Target, a DUF3828 domain-containing protein from Acinetobacter: MKKYLGLFLLLSSTHASAQTMYCVQTSRDLISELYRDYPVQSTKDLAGASRQVLRQYFDSHLVQLLLREQKCAAKVHGQCNLDFNILSNSQDVADDVAIRVLAANEHQAKLKVGEQILNFKMRMENNCMRIQDIEYQEIGRLKQILSRK

Starting minibinder, 83 residues: QDDPEYDLNEVLAIYAILRRAFAELSRADISLEEKVERLFEVGERAARERAGDDPELYALYKYAADRFSRRLLRDGLGVVVRQ

Predicted starting complex, target first:
């Protein structure tokens, strides 16, 4: 009986559990949290988020490139290399956008976001799943875009 | 066998259902054990409803629902529930 197995799942929390570092272990779970926290319909700007927020989703190298992009944008009082939403490859806030997960494994998550194909390259960093890069169908990889001068 | 192709918006809808249910259960005058049981039941029902007759999709949605329920309980009530 499935309901009886549910009763064995009740464990008391430790009073210190609030200090446990959160860690997503699979590509599928990371993608789900990413789009939950940064819906494509919203005006929240992931690329402009703090280091602490960026480290929840991206590996350390991509975090460094994103922070470098932020400094560049601040210096020029505008846009540097990024002029689109990195989660949708769109410049506009979209209405109800279909998000289909086409494939997900420990190395990648391939999504169709509206008409755009995004291929998230994944790796474990410090025992947590992180995005290493994003490949966009027509414009190439995020790391290459961010590495332009 | 590969995971089924799925609509992420369905998972996000399940999360929204669970978040609302959790807020209501947090205020309810019932035992912690009953809050836990009811939250997982809400998630299972949502996963079943959205997956229809597709057992692989149900398993995927049920997994996502259970995981988010555990996170809500940990972050909101300080409860750790094992798989």
């Amino acid at each position: 009986m499935k309901k009886y197995l549910g009763l064995f799942l009740l464990l008391s929390s430790t009073h210190a559990s609030a200090q446990t570092m959160y860690c997503v272990q699979t590509s599928r779970d990371l993608i789900s949290e990413l789009y939950r926290d940064y819906p494509v319909q919203s005006t929240k700007d992931l690329a402009g988020a703090s280091r602490q927020v960026l480290r929840q989703y991206f590996d350390s190298h991509l975090v460094q490139l994103l922070l470098r992009e932020q400094k560049c944008a601040a210096k020029v009082h505008g846009q540097c290399n990024l002029d689109f939403n990195i989660l949708s490859n769109s410049q506009d806030v979209a209405d109800d956008v279909a998000i289909r997960v086409l494939a997900a494994n420990e190395h990648q998550a391939k999504l169709k976001v509206g008409e755009q194909i995004l291929n998230f390259k994944m790796r474990m960093e410090n025992n947590c799943m992180r995005i290493q890069d994003i490949e966009y169908q027509e414009i190439g990889r995020l790391k290459q875009i961010l590495s332009r001068k | 066998q590969d995971d089924p192709e799925y609509d992420l918006n369905e998972v996000l809808a399940i999360y929204a259902i669970l978040r609302r249910a959790f807020a209501e259960l947090s205020r309810a005058d019932i035992s912690l054990e009953e809050k836990v049981e009811r939250l997982f039941e809400v998630g299972e029902r949502a996963a079943r409803e959205r997956a229809g007759d597709d057992p692989e999709l149900y398993a995927l949605y049920k997994y996502a629902a259970d995981r988010f329920s555990r996170r809500l309980l940990r972050d909101g009530l300080g409860v750790v529930v094992r798989q």

The site had two main parts: a target helix displaying R28, D29, S32, E33, Y35 and R36, and a target strand running from I99 to N105. Binder Y6 and L8 made backbone hydrogen bonds with the strand, while the binder's first and third helices faced the target helix. All statements about binding here, structures and outcomes alike, come from computation rather than measurement.

V81A left predicted affinity about level with that of the starting design. Neither valine nor alanine at this binder loop position held a steady contact with the target. The pose shifted, but the starting design remained the current lead.

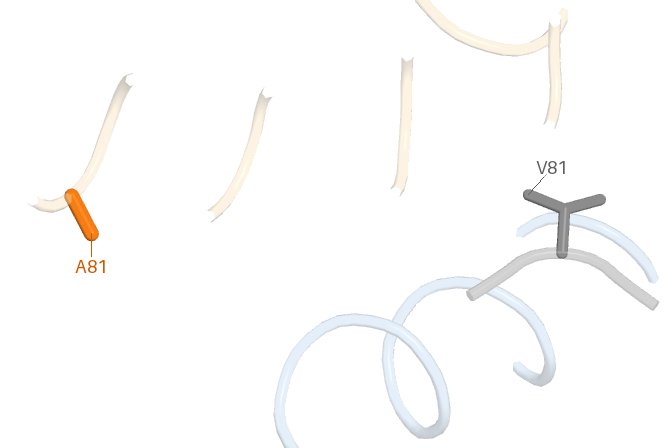
V81A, with the old binder laid onto the new pose and no target residue near enough to draw; close-ups show old side chains in gray, new ones in orange and target residues in blue. Each close-up shows one of several predicted models, with close polar atoms joined by dashes; the text counts only contacts that most of the models share.

When N9T and A64F were modeled together, the complex was stabilized. In the binder's first helix, N9 had hydrogen-bonded to the backbone of target V97, whereas T9 bonded to that of I99, including through its own backbone. In the third helix, A64 had made no lasting contact, but F64 lay against target R28 and S32. The pose moved, with binder L8 gaining target V101 and binder Y6 losing target R28. Better strand pairing and a ring filling empty space were both plausible causes, and the mutant did not separate them. It became the current lead.

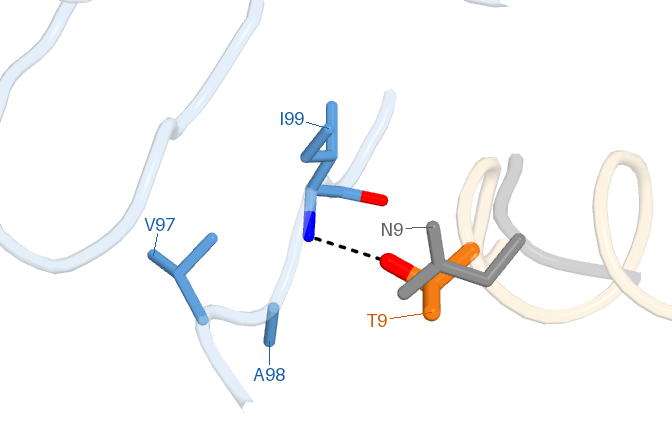
N9T beside target V97, A98 and I99.

Predicted binding after R71K was on par with that of the current lead, so the swap was not kept. This third-helix arginine had formed a salt bridge with target E33 while sitting near the positive target R36. Lysine lost the bridge and rested against R36, leaving two like charges together as before.

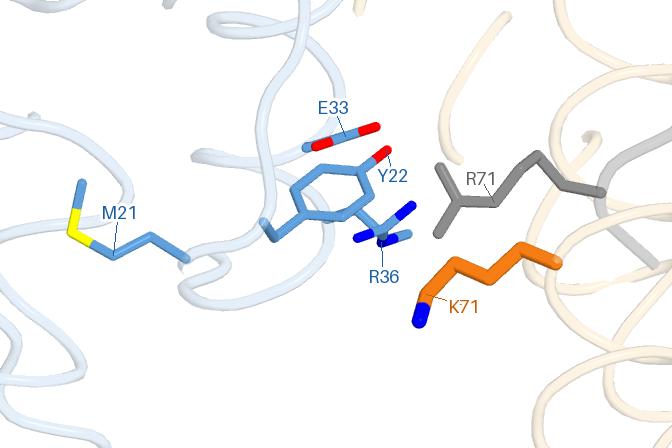
R71K with target M21, Y22, E33 and R36.

Carrying D3F, L12A, F64V and R71K, the modeled complex appeared far less stable than the current lead. No reliable pose emerged, so only the old contacts offered clues. Binder D3 had a salt bridge to target R28 and a backbone bond to A104, binder L12 covered target Y35 and R36, and binder F64 met target R28 and S32. Since R71K alone had been neutral, removing the acid or shrinking the two hydrophobic side chains probably did the damage.

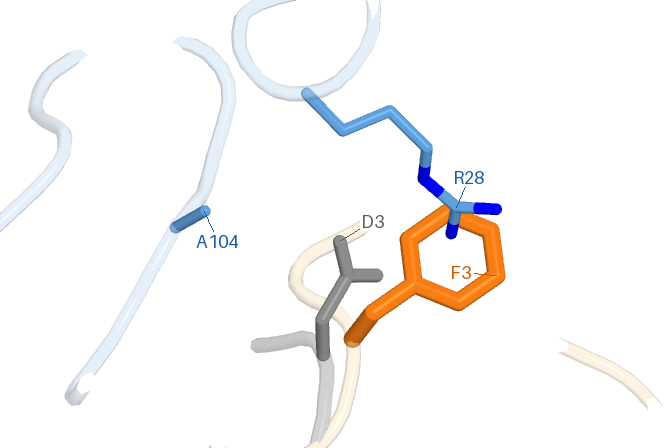
D3F laid onto the earlier design's pose, with target R28 and A104.

The I17T mutant was predicted to bind about as tightly as the current lead. This first-helix position did not engage the target with either side chain, and isoleucine stayed.

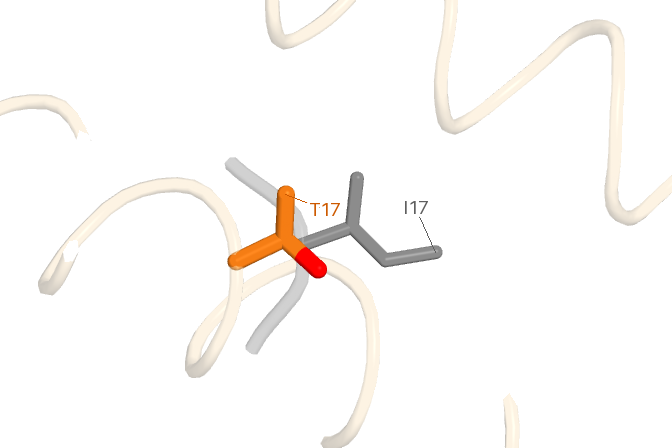
I17T, with no target residue close enough to draw.

Predicted affinity after R71E stood above that of the current lead. Reversing the charge exchanged partners: the binder's arginine had paired with target E33 and sat near R36, while glutamate paired with R36 and sat near E33. Each arrangement had both an attraction and a repulsion, so the gain suggested that complementing R36 mattered more here. That also fit lysine's failure to help. E71 was carried forward.

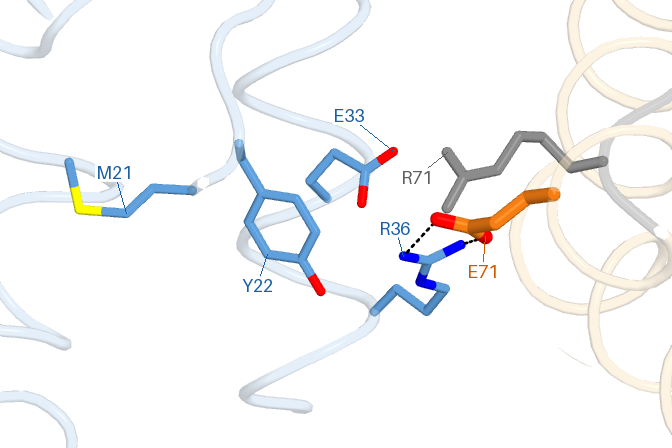
R71E among target M21, Y22, E33 and R36.

With E33Q and E37K modeled in the binder's second helix, the complex was essentially unaffected. Binder position 33 had no steady contact either way, and binder E37 had only grazed target K2, which lysine no longer did. Neither swap was retained.

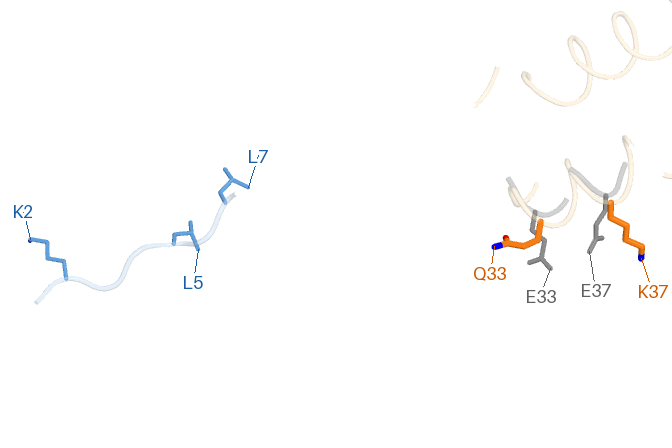
Binder swaps E33Q and E37K near target K2, L5 and L7.

After E5L, L32V, L60D and E71W, predicted binding was worse than that of the current lead. Binder L5 lay along target V101, L102 and A103 but gave up glutamate's salt bridge to R100, and W71 touched target R36 without pairing with its charge. Binder D60 replaced leucine's packing on target R28 with a salt bridge, while binder D3 lost its own bridge to that arginine. In the shifted pose, binder F68 met target R36, and position 32 still only brushed target L9. The net loss of charge pairing may have outweighed the added packing.

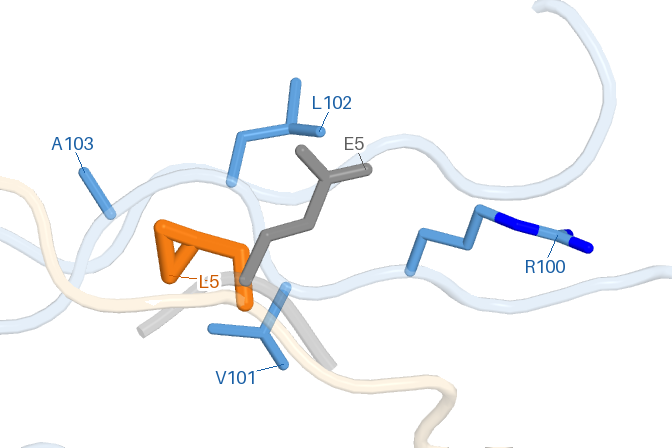
E5L alongside target R100, V101, L102 and A103.

Carrying Y6F, the complex appeared as stable in the model as the current lead. This binder loop residue kept its backbone bond and packing with target V101 and also reached R28, while binder F68 settled against target R36. The hydroxyl looked dispensable, but the lead did not change.

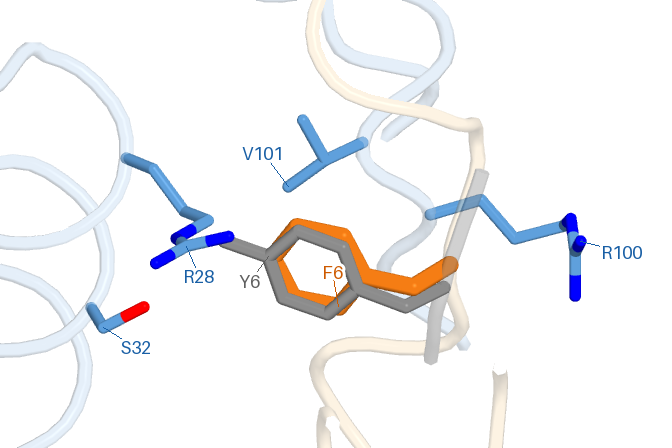
Y6F with target R28, S32, R100 and V101.

The mutant with E5D, Y6E, Y63F and R67Y was predicted to be a far looser binder, and it could not be placed on the target with confidence. In the current lead's third helix, Y63 had hydrogen-bonded to target D29, and R67 had bridged to target D29 and E33. The swaps removed the hydroxyl and the charge responsible. They also shortened the acid paired with target R100 and replaced the ring on target V101 with a charge. Any of these could have contributed.

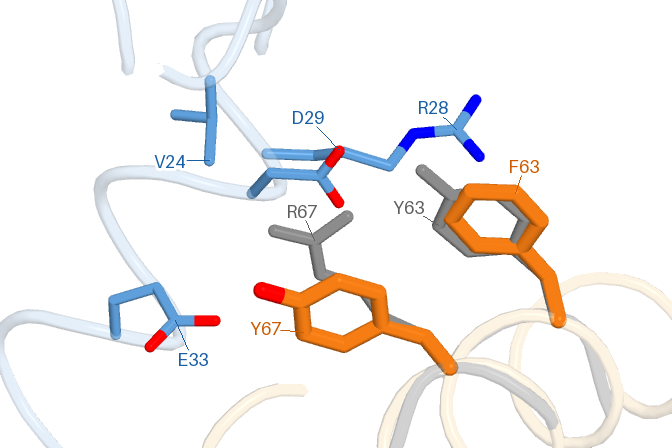
Y63F and R67Y laid onto the earlier design's pose, with target V24, R28, D29 and E33.

Computed affinity after V36E, Y63M, R67Q and R82S fell far below that of the current lead. Binder M63 still touched target R28 but lost tyrosine's hydrogen bond to D29, and neutral Q67 scarcely reached D29, with arginine's salt bridges gone. Binder position 82 lost a backbone bond to target G6, and position 36 had no steady contact before or after. The pose shifted, and binder L60 came off target R28. As in the previous mutant, abandoning target D29 was a likely cause, though not an isolated one.

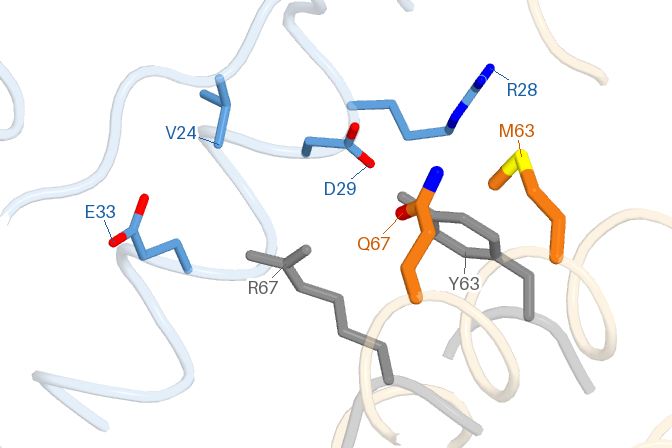
R67Q and Y63M facing target V24, R28, D29 and E33.

When L8K and Y15L were modeled, the complex was strongly destabilized and had no trustworthy pose. In the binder's first helix, L8 had nestled among target S32, Y35, I99 and V101, where helix met strand, and Y15 had leaned on target R36. Burying a charge in that largely hydrophobic spot was probably costly, although losing the ring at 15 may also have mattered.

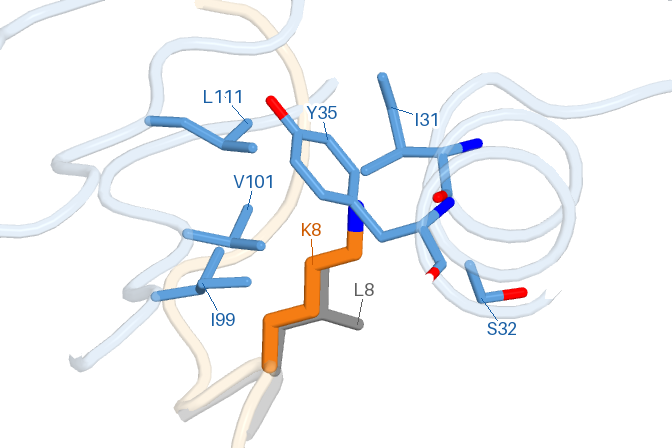
L8K laid onto the earlier design's pose, with target I31, S32, Y35, I99, V101 and L111.

Binding after E5V and V80Y was predicted to match that of the current lead. Binder V5 kept contact with target L102 but lost R100, and Y80 lost valine's contact with target L10. Binder R67 also let go of target E33. Those contacts seemed expendable in this setting, but neither swap was adopted.

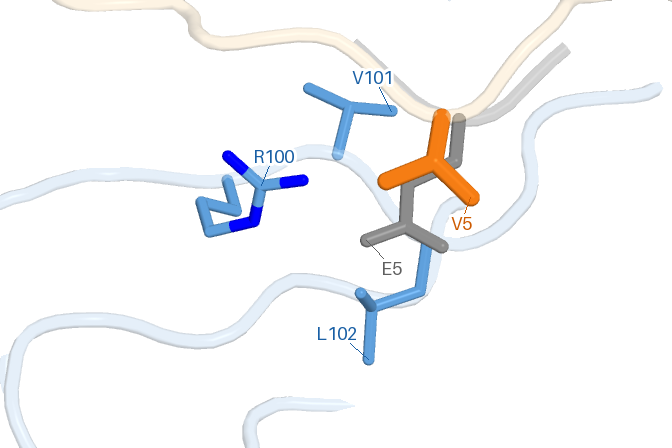
E5V next to target R100, V101 and L102.

With D66G, the modeled complex looked as stable as the current lead. Unlike its third-helix neighbor R67, this binder position had no regular partner on the target before or after. Aspartate was kept.

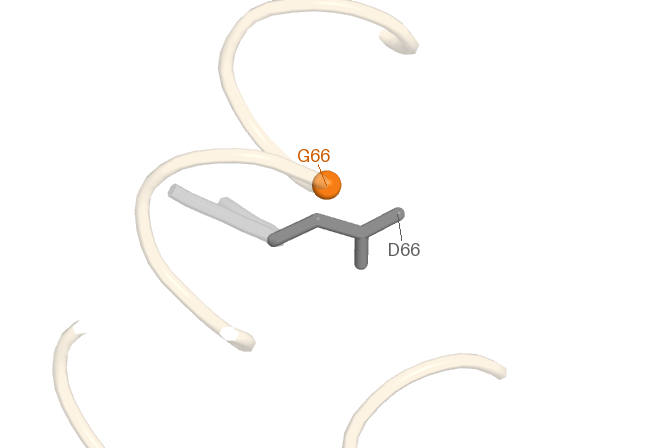
D66G, with no target residue within drawing range.

The L32N mutant was expected to bind about as tightly as the current lead. The binder's second-helix leucine had only skimmed target L9, so asparagine, which made no steady contact, had little to lose. The lead stayed the same.

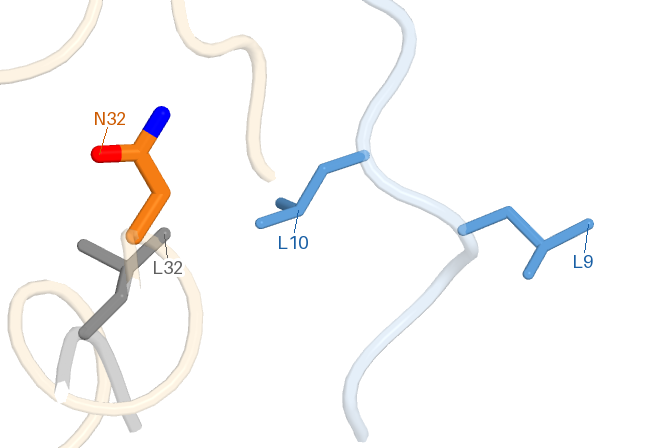
L32N near target L9 and L10.

Predicted affinity after P4G, E5A, L8F and E37G stood below that of the current lead. Binder F8 kept leucine's contacts and added target I31, but binder L12 lost target Y35, perhaps because the larger ring crowded it. Binder A5 retained target L102 without the bridge to R100, and binder F68 gained packing on target R36. Binder positions 4 and 37 had made only marginal contacts, though glycines there could have added unwanted flexibility. The contacts did not single out a cause.

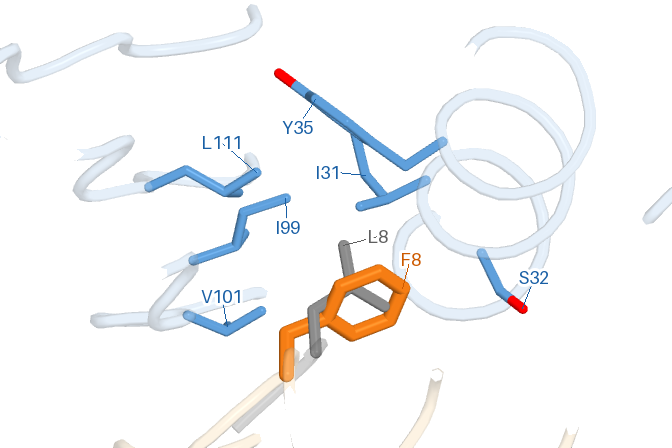
L8F among target I31, S32, Y35, I99, V101 and L111.

When Y6F, Y15F, L57K and F68E were modeled, the complex was stabilized, and all four swaps were kept. Binder F68 had hardly touched target R36, whereas E68 formed a salt bridge with it, joining E71. Binder F15 added target S32 to its R36 contact, F6 again reached target R28, and position 57 stayed out of the interface. Elsewhere, binder R74 met target Y22 and binder V80 made a backbone bond to target L10, while binder L60 left R28 and binder R19 came near the like-charged R36. A second acid on R36 was an appealing explanation, given that Y6F alone had been neutral, but F68E was never tested by itself.

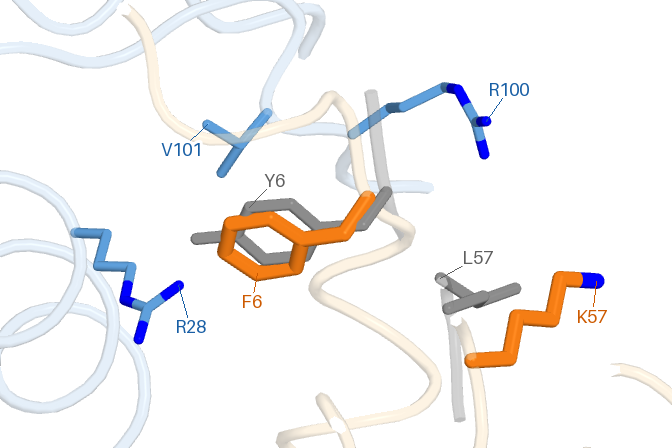
Y6F and L57K, with target R28, R100 and V101.

That mutant was the best overall and was predicted to bind far better than the starting design, with a confidently modeled interface. It carried Y6F, N9T, Y15F, L57K, A64F, F68E and R71E.

Final sequence: QDDPEFDLTEVLAIFAILRRAFAELSRADISLEEKVERLFEVGERAARERAGDDPEKYALYKYFADRESRELLRDGLGVVVRQ

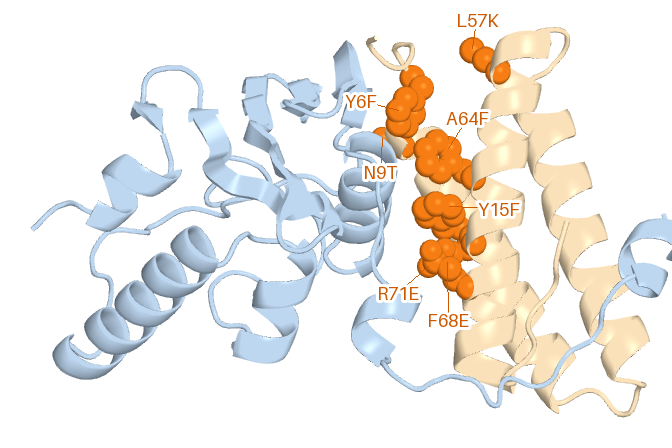
The whole final complex, with the target in pale blue, the binder in pale orange and side chains that differ from the start as orange spheres.

The predictions favored a binder that held the target strand through backbone hydrogen bonds from positions 3, 6, 8 and 9, and covered the adjoining surface with sizable hydrophobic side chains. That meant leucine at 8 between the target's helix and strand, leucine at 12 on target Y35 and R36, and aromatic rings at 6, 15 and 64. Around this core they favored matched polar groups: an acid at 3 for target R28, tyrosine at 63 and arginine at 67 for target D29, and acids at 68 and 71 for target R36. Only the acid at 71 showed its benefit as a single swap.

The changes to avoid, all inferred from combined swaps, were a charge at binder position 8 or 6, smaller side chains at 12 and 64, loss of the acid at 3 or 71, and removal of the groups that bonded to target D29. Swaps at peripheral binder positions such as 17, 32, 66 and 81 made little predicted difference.